Target, the flagellar protein FliJ from Comamonadaceae: MTAHKSILLAIDLAAAQREQAQAQLQKARQTDAHAQGQMQQLQDYLQETEQRWMKGAQASTSPELLHHHYQFTTRLNQAMALQSGVLQGSRARVEAAQQHLLSVEIRLASFKKLLANRRATQVDIERRREQRQTDEFANLQTQRRQRIQAENGL

Starting binder, a 124-residue nanobody: QVQLVESGGGLVQAGGSLRLSCAASERISSFPAAGWFRQAPGKEREFVAAIIVVYGIPDYADSVKGRFTISRDNNKNTISLQMNSLKPEDTAVYYCAARTRFGRIRYSDSYDHWGQGTQVTVSS

Structure prediction before any mutation:
């Protein structure tokens, strides 16, 4: 029978859970970075569009060009609002994945400490048993010697 | 490895219409932006139209506003450019372009994947 088999199985399971949590965190971070890049693209595009509009307005502006400009910037601002919601979600998922990884790491460390404590206890129990057996053997040898001397003596 | 293939170019009389299509080897939804540039002989490549793919927001050069319409079809994995009221100055090689990283939408050096180009010739 393998001593500590259930703790060793728990360690193996927790280690696998840690690997899964690490992969989930990496994926969440990649998704968040993509969402941030998309927001940056929208922000940069709005800035570019405003700069081009200001240059064009110095030359001439028609009602049709003004209408198209406002329609375009309205859609862009609506997209930025939607992307802000996406970012809030992706940031929350990163935070949740970080907390999950931490919890799994704490659990793994606790199982490893439990195993070490049980191994140390088992070693100490065995040492105490061996010492008692050694003491009993020495006592029996002493009694045998005393009996032999009494028979021969006087 | 992204491949882009243009189709739909040709010869057309002024005032006519053409529809260009660009087929992508990967999902079009994975590109932050995609669009069309053109280059006439002796001129630099210039922006024509692009789309912010995830939100479907099109943008156009001033010279083509009202005449050209860019659209995407995620099911067919294509980007199309409907060109109406064509003028001789629209004569050029038209290139489909896409990119996998975020950047400036109207600038050709921000695009990392290009098609081979399709000739559009508008006769007077």

The site was a helical surface spanning target H34 to V86. The binder's CDR2 loop lay against target residues including L42, Y45, F72 and Q83, while CDR3 reached from target H34 to R52. Numbering runs sequentially along each chain and follows no antibody scheme. All structures and binding effects here were computed, and none was tested by experiment. Each variant carried mutations in the binder and was compared with its parent, the best design up to that point.

The first variant combined I52->T and P58->M, and predicted binding deteriorated. Binder I52 had packed on target L42 and Y45, whereas P58 only grazed target F72 and R75. The variant had no reliable pose. Threonine's smaller, polar side chain may have suited that hydrophobic patch poorly, but the two effects could not be separated.

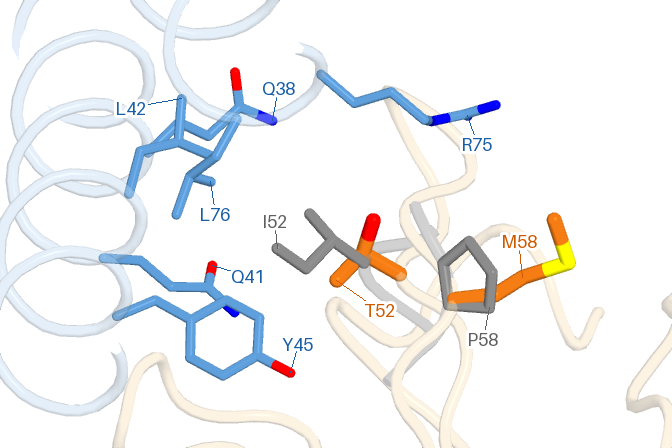
I52->T and P58->M near target L42, Y45 and R75, with old side chains gray, new ones orange and target residues blue. Each close-up shows one of several predicted models, with close polar atoms joined by dashes; a bond that most other predictions lack is treated as absent in the text.

Benchmarked against the parent, P32->S with I52->L ranked far higher for predicted binding and became the new parent. Binder S32 gave up proline's backbone hydrogen bond to target Q41, and L52 packed on target Y45 but not L42. Binder I57 gained packing on target R75, while Y55 lost it on target Q38. These shifts did not readily explain so large a gain, and neither mutation could be credited alone.

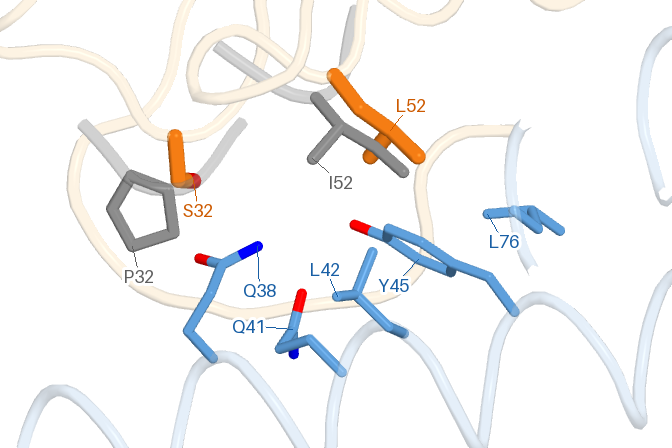
P32->S and I52->L near target Q41, L42 and Y45.

The verdict on L52->F with Y55->K was sharply reduced predicted binding, with no dependable pose. Binder L52 had rested on target Y45. Binder Y55 had packed on target L42, A79, L82 and Q83 and hydrogen bonded to Q83, including its backbone. Burying a charged lysine there, or crowding in phenylalanine, could each have been costly.

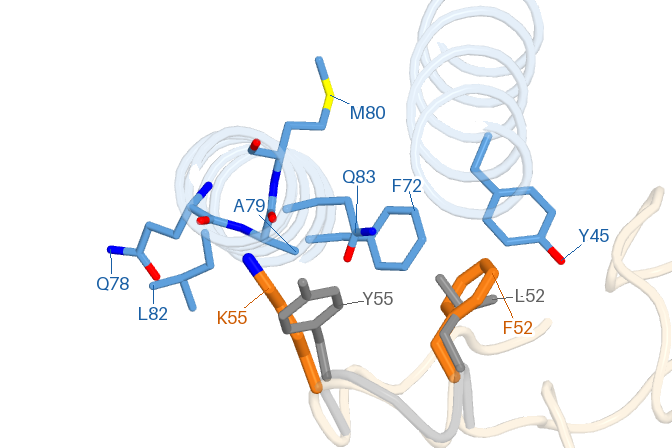
L52->F and Y55->K laid onto the parent's pose, near target Y45, A79, L82 and Q83.

P58->T left predicted binding comparable to that of the parent, which was retained. Proline had brushed target F72 and R75, and threonine brushed only F72. Binder V54 also lost its packing on target Q38. Position 58 appeared to be peripheral.

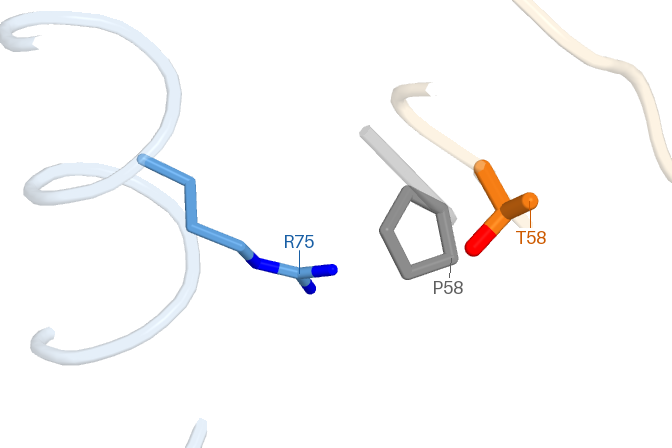
P58->T beside target R75.

With R106->D, predicted binding deteriorated greatly. Binder R106 had packed on target R52 despite their like charges. Aspartate offered the opposite charge but made no lasting contact, and binder I57 lost its packing on target R75. Arginines can stack against each other, so reach and shape probably mattered more than charge.

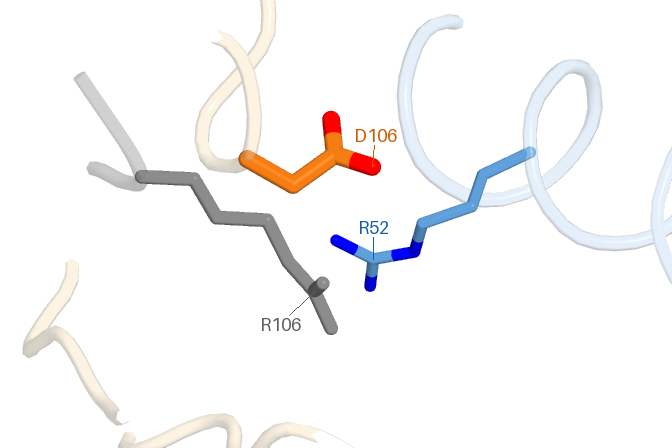
R106->D beside target R52.

F102->Y ranked below the parent for predicted binding. Binder F102 had packed on target H34, G37, Q38 and Q41. Tyrosine traded the H34 packing for a hydrogen bond, and binder I57 again lost target R75. A hydroxyl must shed water to form such a bond, and the exchange may not have paid off.

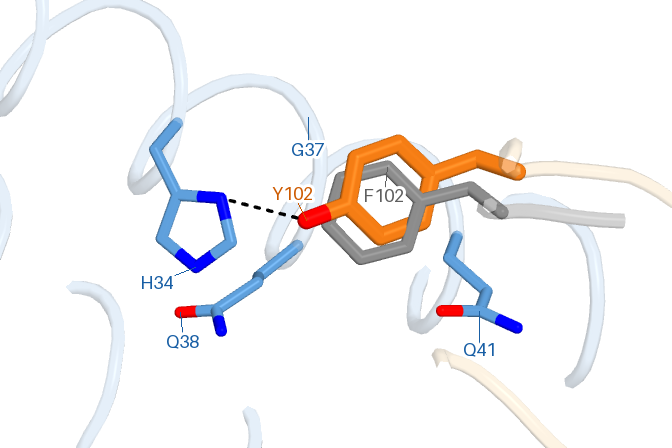
F102->Y among target H34, G37, Q38 and Q41.

The verdict on G103->Y was reduced predicted binding. Glycine had lightly touched target Q41. Tyrosine packed on target D44, but the salt bridge from binder R104 to target E48 disappeared. Adding a side chain may have disturbed a loop shape that depended on glycine's flexibility.

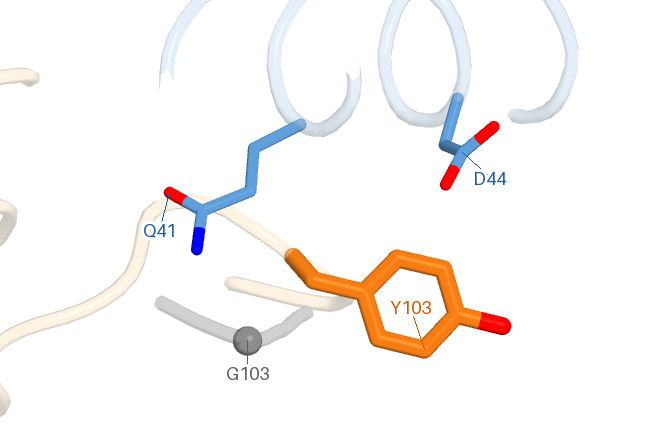
G103->Y near target Q41 and D44.

G103->T with Y107->F lowered predicted binding relative to the parent. Before and after, binder position 103 only skimmed target Q41, and position 107 only skimmed target E48. The bridge from binder R104 to E48 was lost again, consistent with a need for glycine, although Y107->F may have contributed.

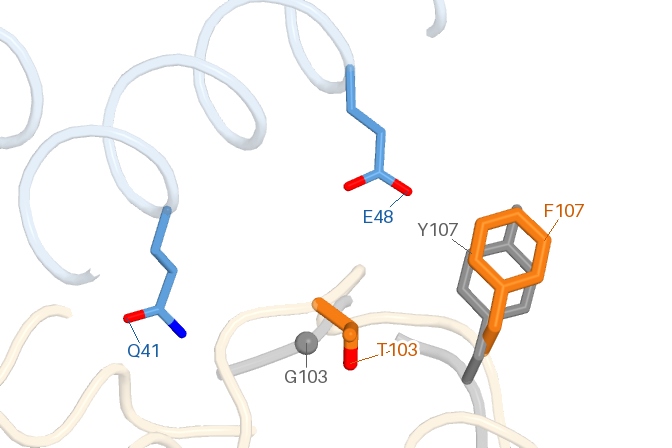
G103->T and Y107->F near target Q41 and E48.

For R99->Y with F102->V, the takeaway was weaker predicted binding. Binder Y99 hydrogen bonded to target Q41, which arginine had only grazed. Binder V102 retained packing on target G37 but lost H34, Q38 and Q41. Removing the broad ring was a plausible cause, though this pair could not establish it.

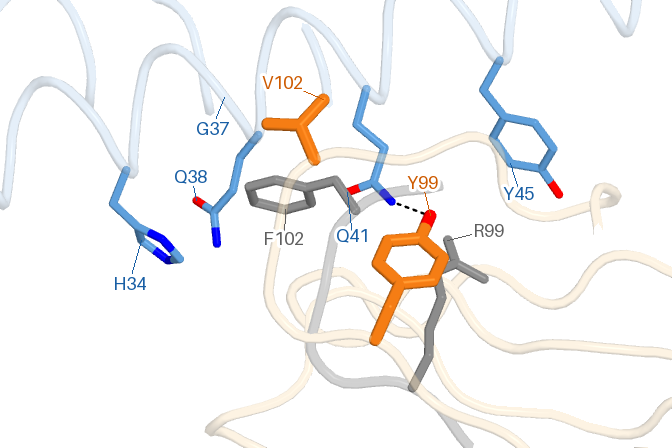
R99->Y and F102->V near target H34, G37, Q38 and Q41.

Against the parent, L52->A ranked far lower for predicted binding and gave no trustworthy pose. This mutation isolated binder position 52, where leucine had packed on target Y45. Alanine's methyl group was presumably too small to fill the space beside that ring.

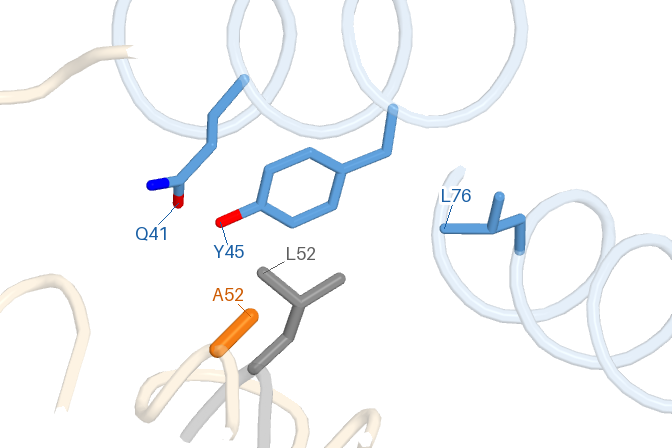
L52->A near target Q41, Y45 and L76.

The verdict on L52->P with G56->L was greatly reduced predicted binding, again without a settled pose. In the parent, binder L52 had packed on target Y45, and the G56 backbone had hydrogen bonded to target R75. Both mutations restricted backbone freedom, so either could have distorted CDR2.

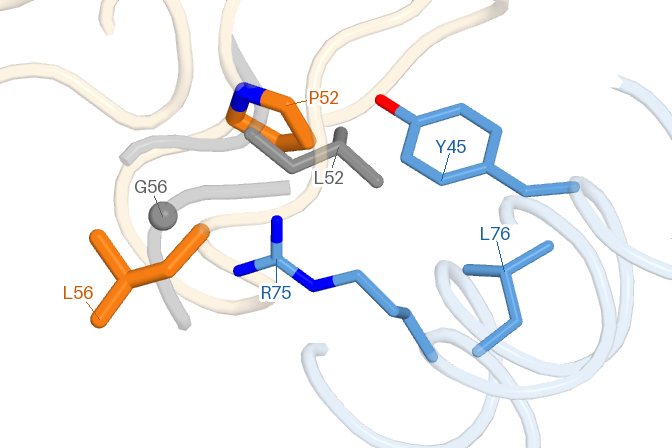
L52->P and G56->L laid onto the parent's pose, near target Y45, R75 and L76.

R99->M improved predicted binding, and this variant became the parent. Methionine, like arginine, made only glancing contact with target Q41, but binder L52 now packed on target L42. The benefit therefore seemed indirect, perhaps because a flexible, uncharged side chain let the loops settle better.

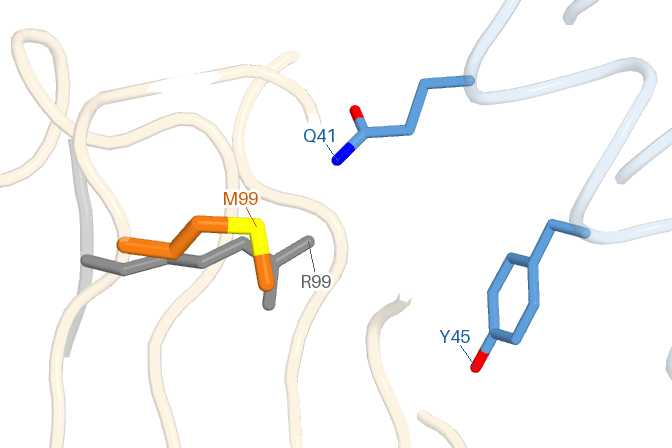
R99->M near target Q41 and Y45.

With Y55->G, predicted binding deteriorated severely, and no credible pose emerged. Glycine removed the side chain that had packed on target L42, A79, L82 and Q83, where the residue had also hydrogen bonded. This single mutation suggested that binder Y55 was an anchor, its ring and hydroxyl suiting a hydrophobic patch with a polar edge.

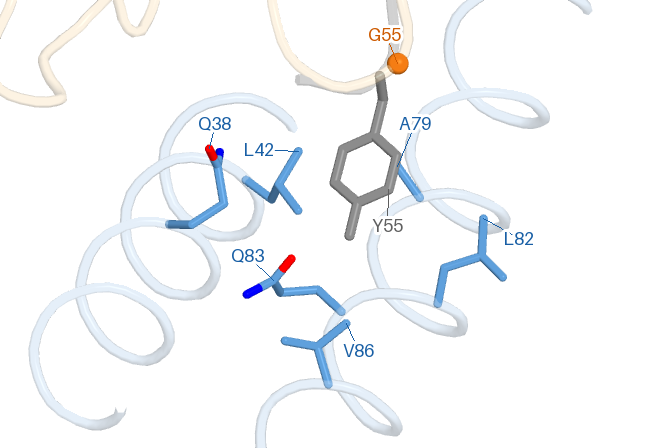
Y55->G laid onto the parent's pose, near target L42, A79, L82 and Q83.

I105->F with R106->N ranked far below the parent for predicted binding. Binder F105 packed on target Y45, as isoleucine had. Binder N106 merely brushed target E48 and R52, losing arginine's packing on R52. This echoed R106->D, although the bulkier F105 could have shared the blame.

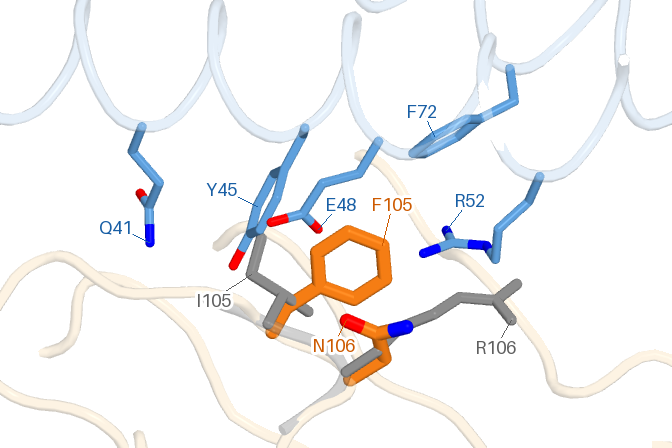
I105->F and R106->N near target Y45, E48 and R52.

The verdict on G56->I with I105->L was reduced predicted binding. Binder L105 preserved the packing on target Y45. Binder I56 lost glycine's backbone hydrogen bond to target R75, and I57 lost its packing there too. The contacts pointed toward position 56, without isolating it.

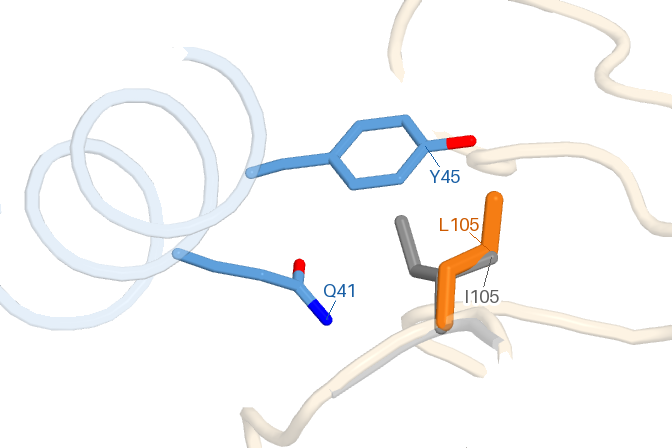
I105->L near target Q41 and Y45.

S32->N left predicted binding about level, and the parent stayed. Asparagine hydrogen bonded to target Q41, which serine had scarcely touched. However, binder L52 lost its packing on target L42, and binder D59 lost its salt bridge to target R52. The gain and losses may have canceled.

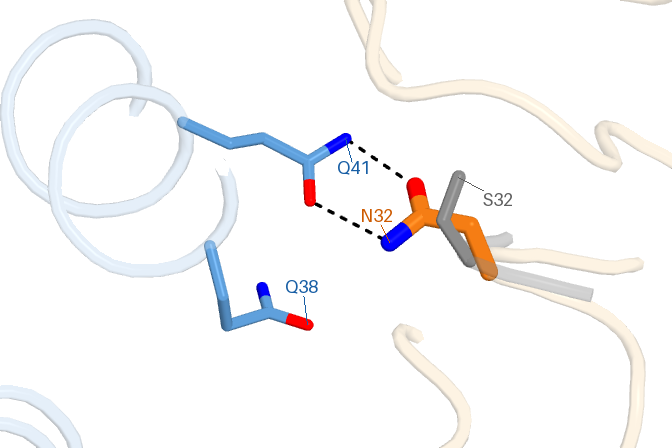
S32->N near target Q38 and Q41.

With V54->S, predicted binding held steady, and the mutation was not carried forward. Serine replaced valine's packing on target Q38 with a hydrogen bond, while the bridge from binder D59 to target R52 was lost. Glutamine has both methylene groups and an amide, which may explain why either partner served.

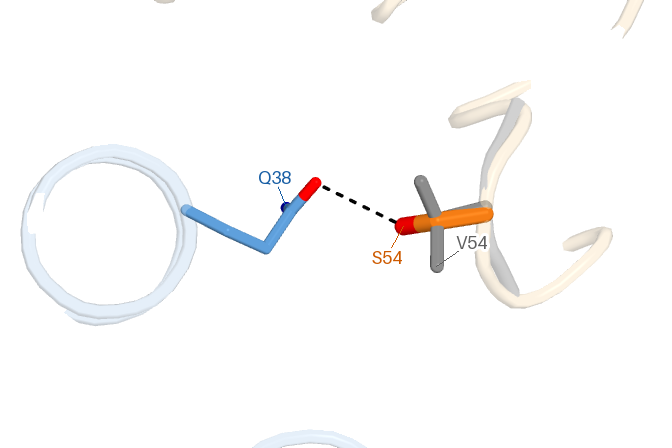
V54->S beside target Q38.

Benchmarked against the parent, D59->E ranked lower for predicted binding. Glutamate kept aspartate's hydrogen bond and packing with target Y45 and its salt bridge to target R52, but lost the packing on target F72. Binder L52 also shifted from target L42 to Q41 and Y45. The extra methylene apparently preserved the charge pairing at the expense of fit.

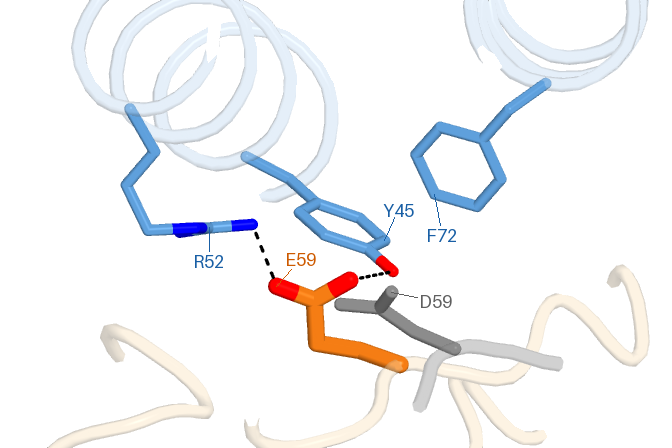
D59->E among target Y45, R52 and F72.

The best design overall carried P32->S, I52->L and R99->M. Its predicted binding was far better than that of the starting binder, and its modeled interface was moderately confident.

Final sequence: QVQLVESGGGLVQAGGSLRLSCAASERISSFSAAGWFRQAPGKEREFVAAILVVYGIPDYADSVKGRFTISRDNNKNTISLQMNSLKPEDTAVYYCAAMTRFGRIRYSDSYDHWGQGTQVTVSS

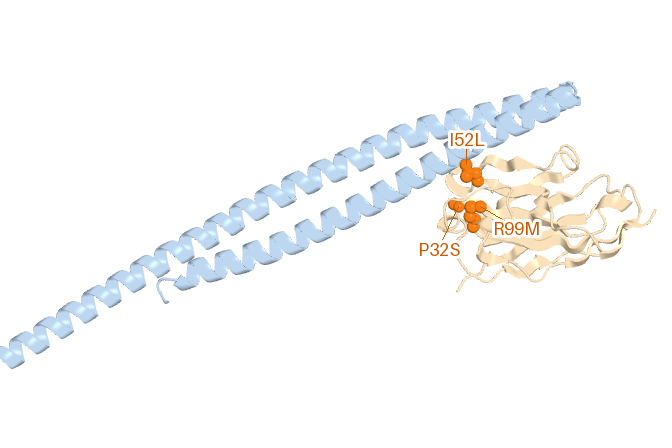
The final complex, with the target pale blue, the binder pale orange and side chains that differ from the start as orange spheres.

For this target, the predictions favored a closely fitted CDR2. That meant a medium aliphatic side chain at binder position 52, preferably leucine, near target L42 and Y45, and tyrosine at 55 against target A79, L82 and Q83. Glycine at 56 and isoleucine at 57 engaged target R75, and the short acid D59 paired with target R52. In CDR3, the predictions favored phenylalanine at 102 across target H34 to Q41, glycine at 103, and the long arginine at 106 against target R52. Binder R104 supplied a salt bridge to target E48 and I105 covered target Y45, though neither was tested alone. Methionine was preferred to arginine at 99, while positions 32, 54 and 58 tolerated small polar residues.

The predictions argued against shrinking binder residues 52, 55 or 106, replacing the loop glycines, or lengthening D59. They also gave little reason to trade existing packing for a new hydrogen bond or a seemingly better charge match.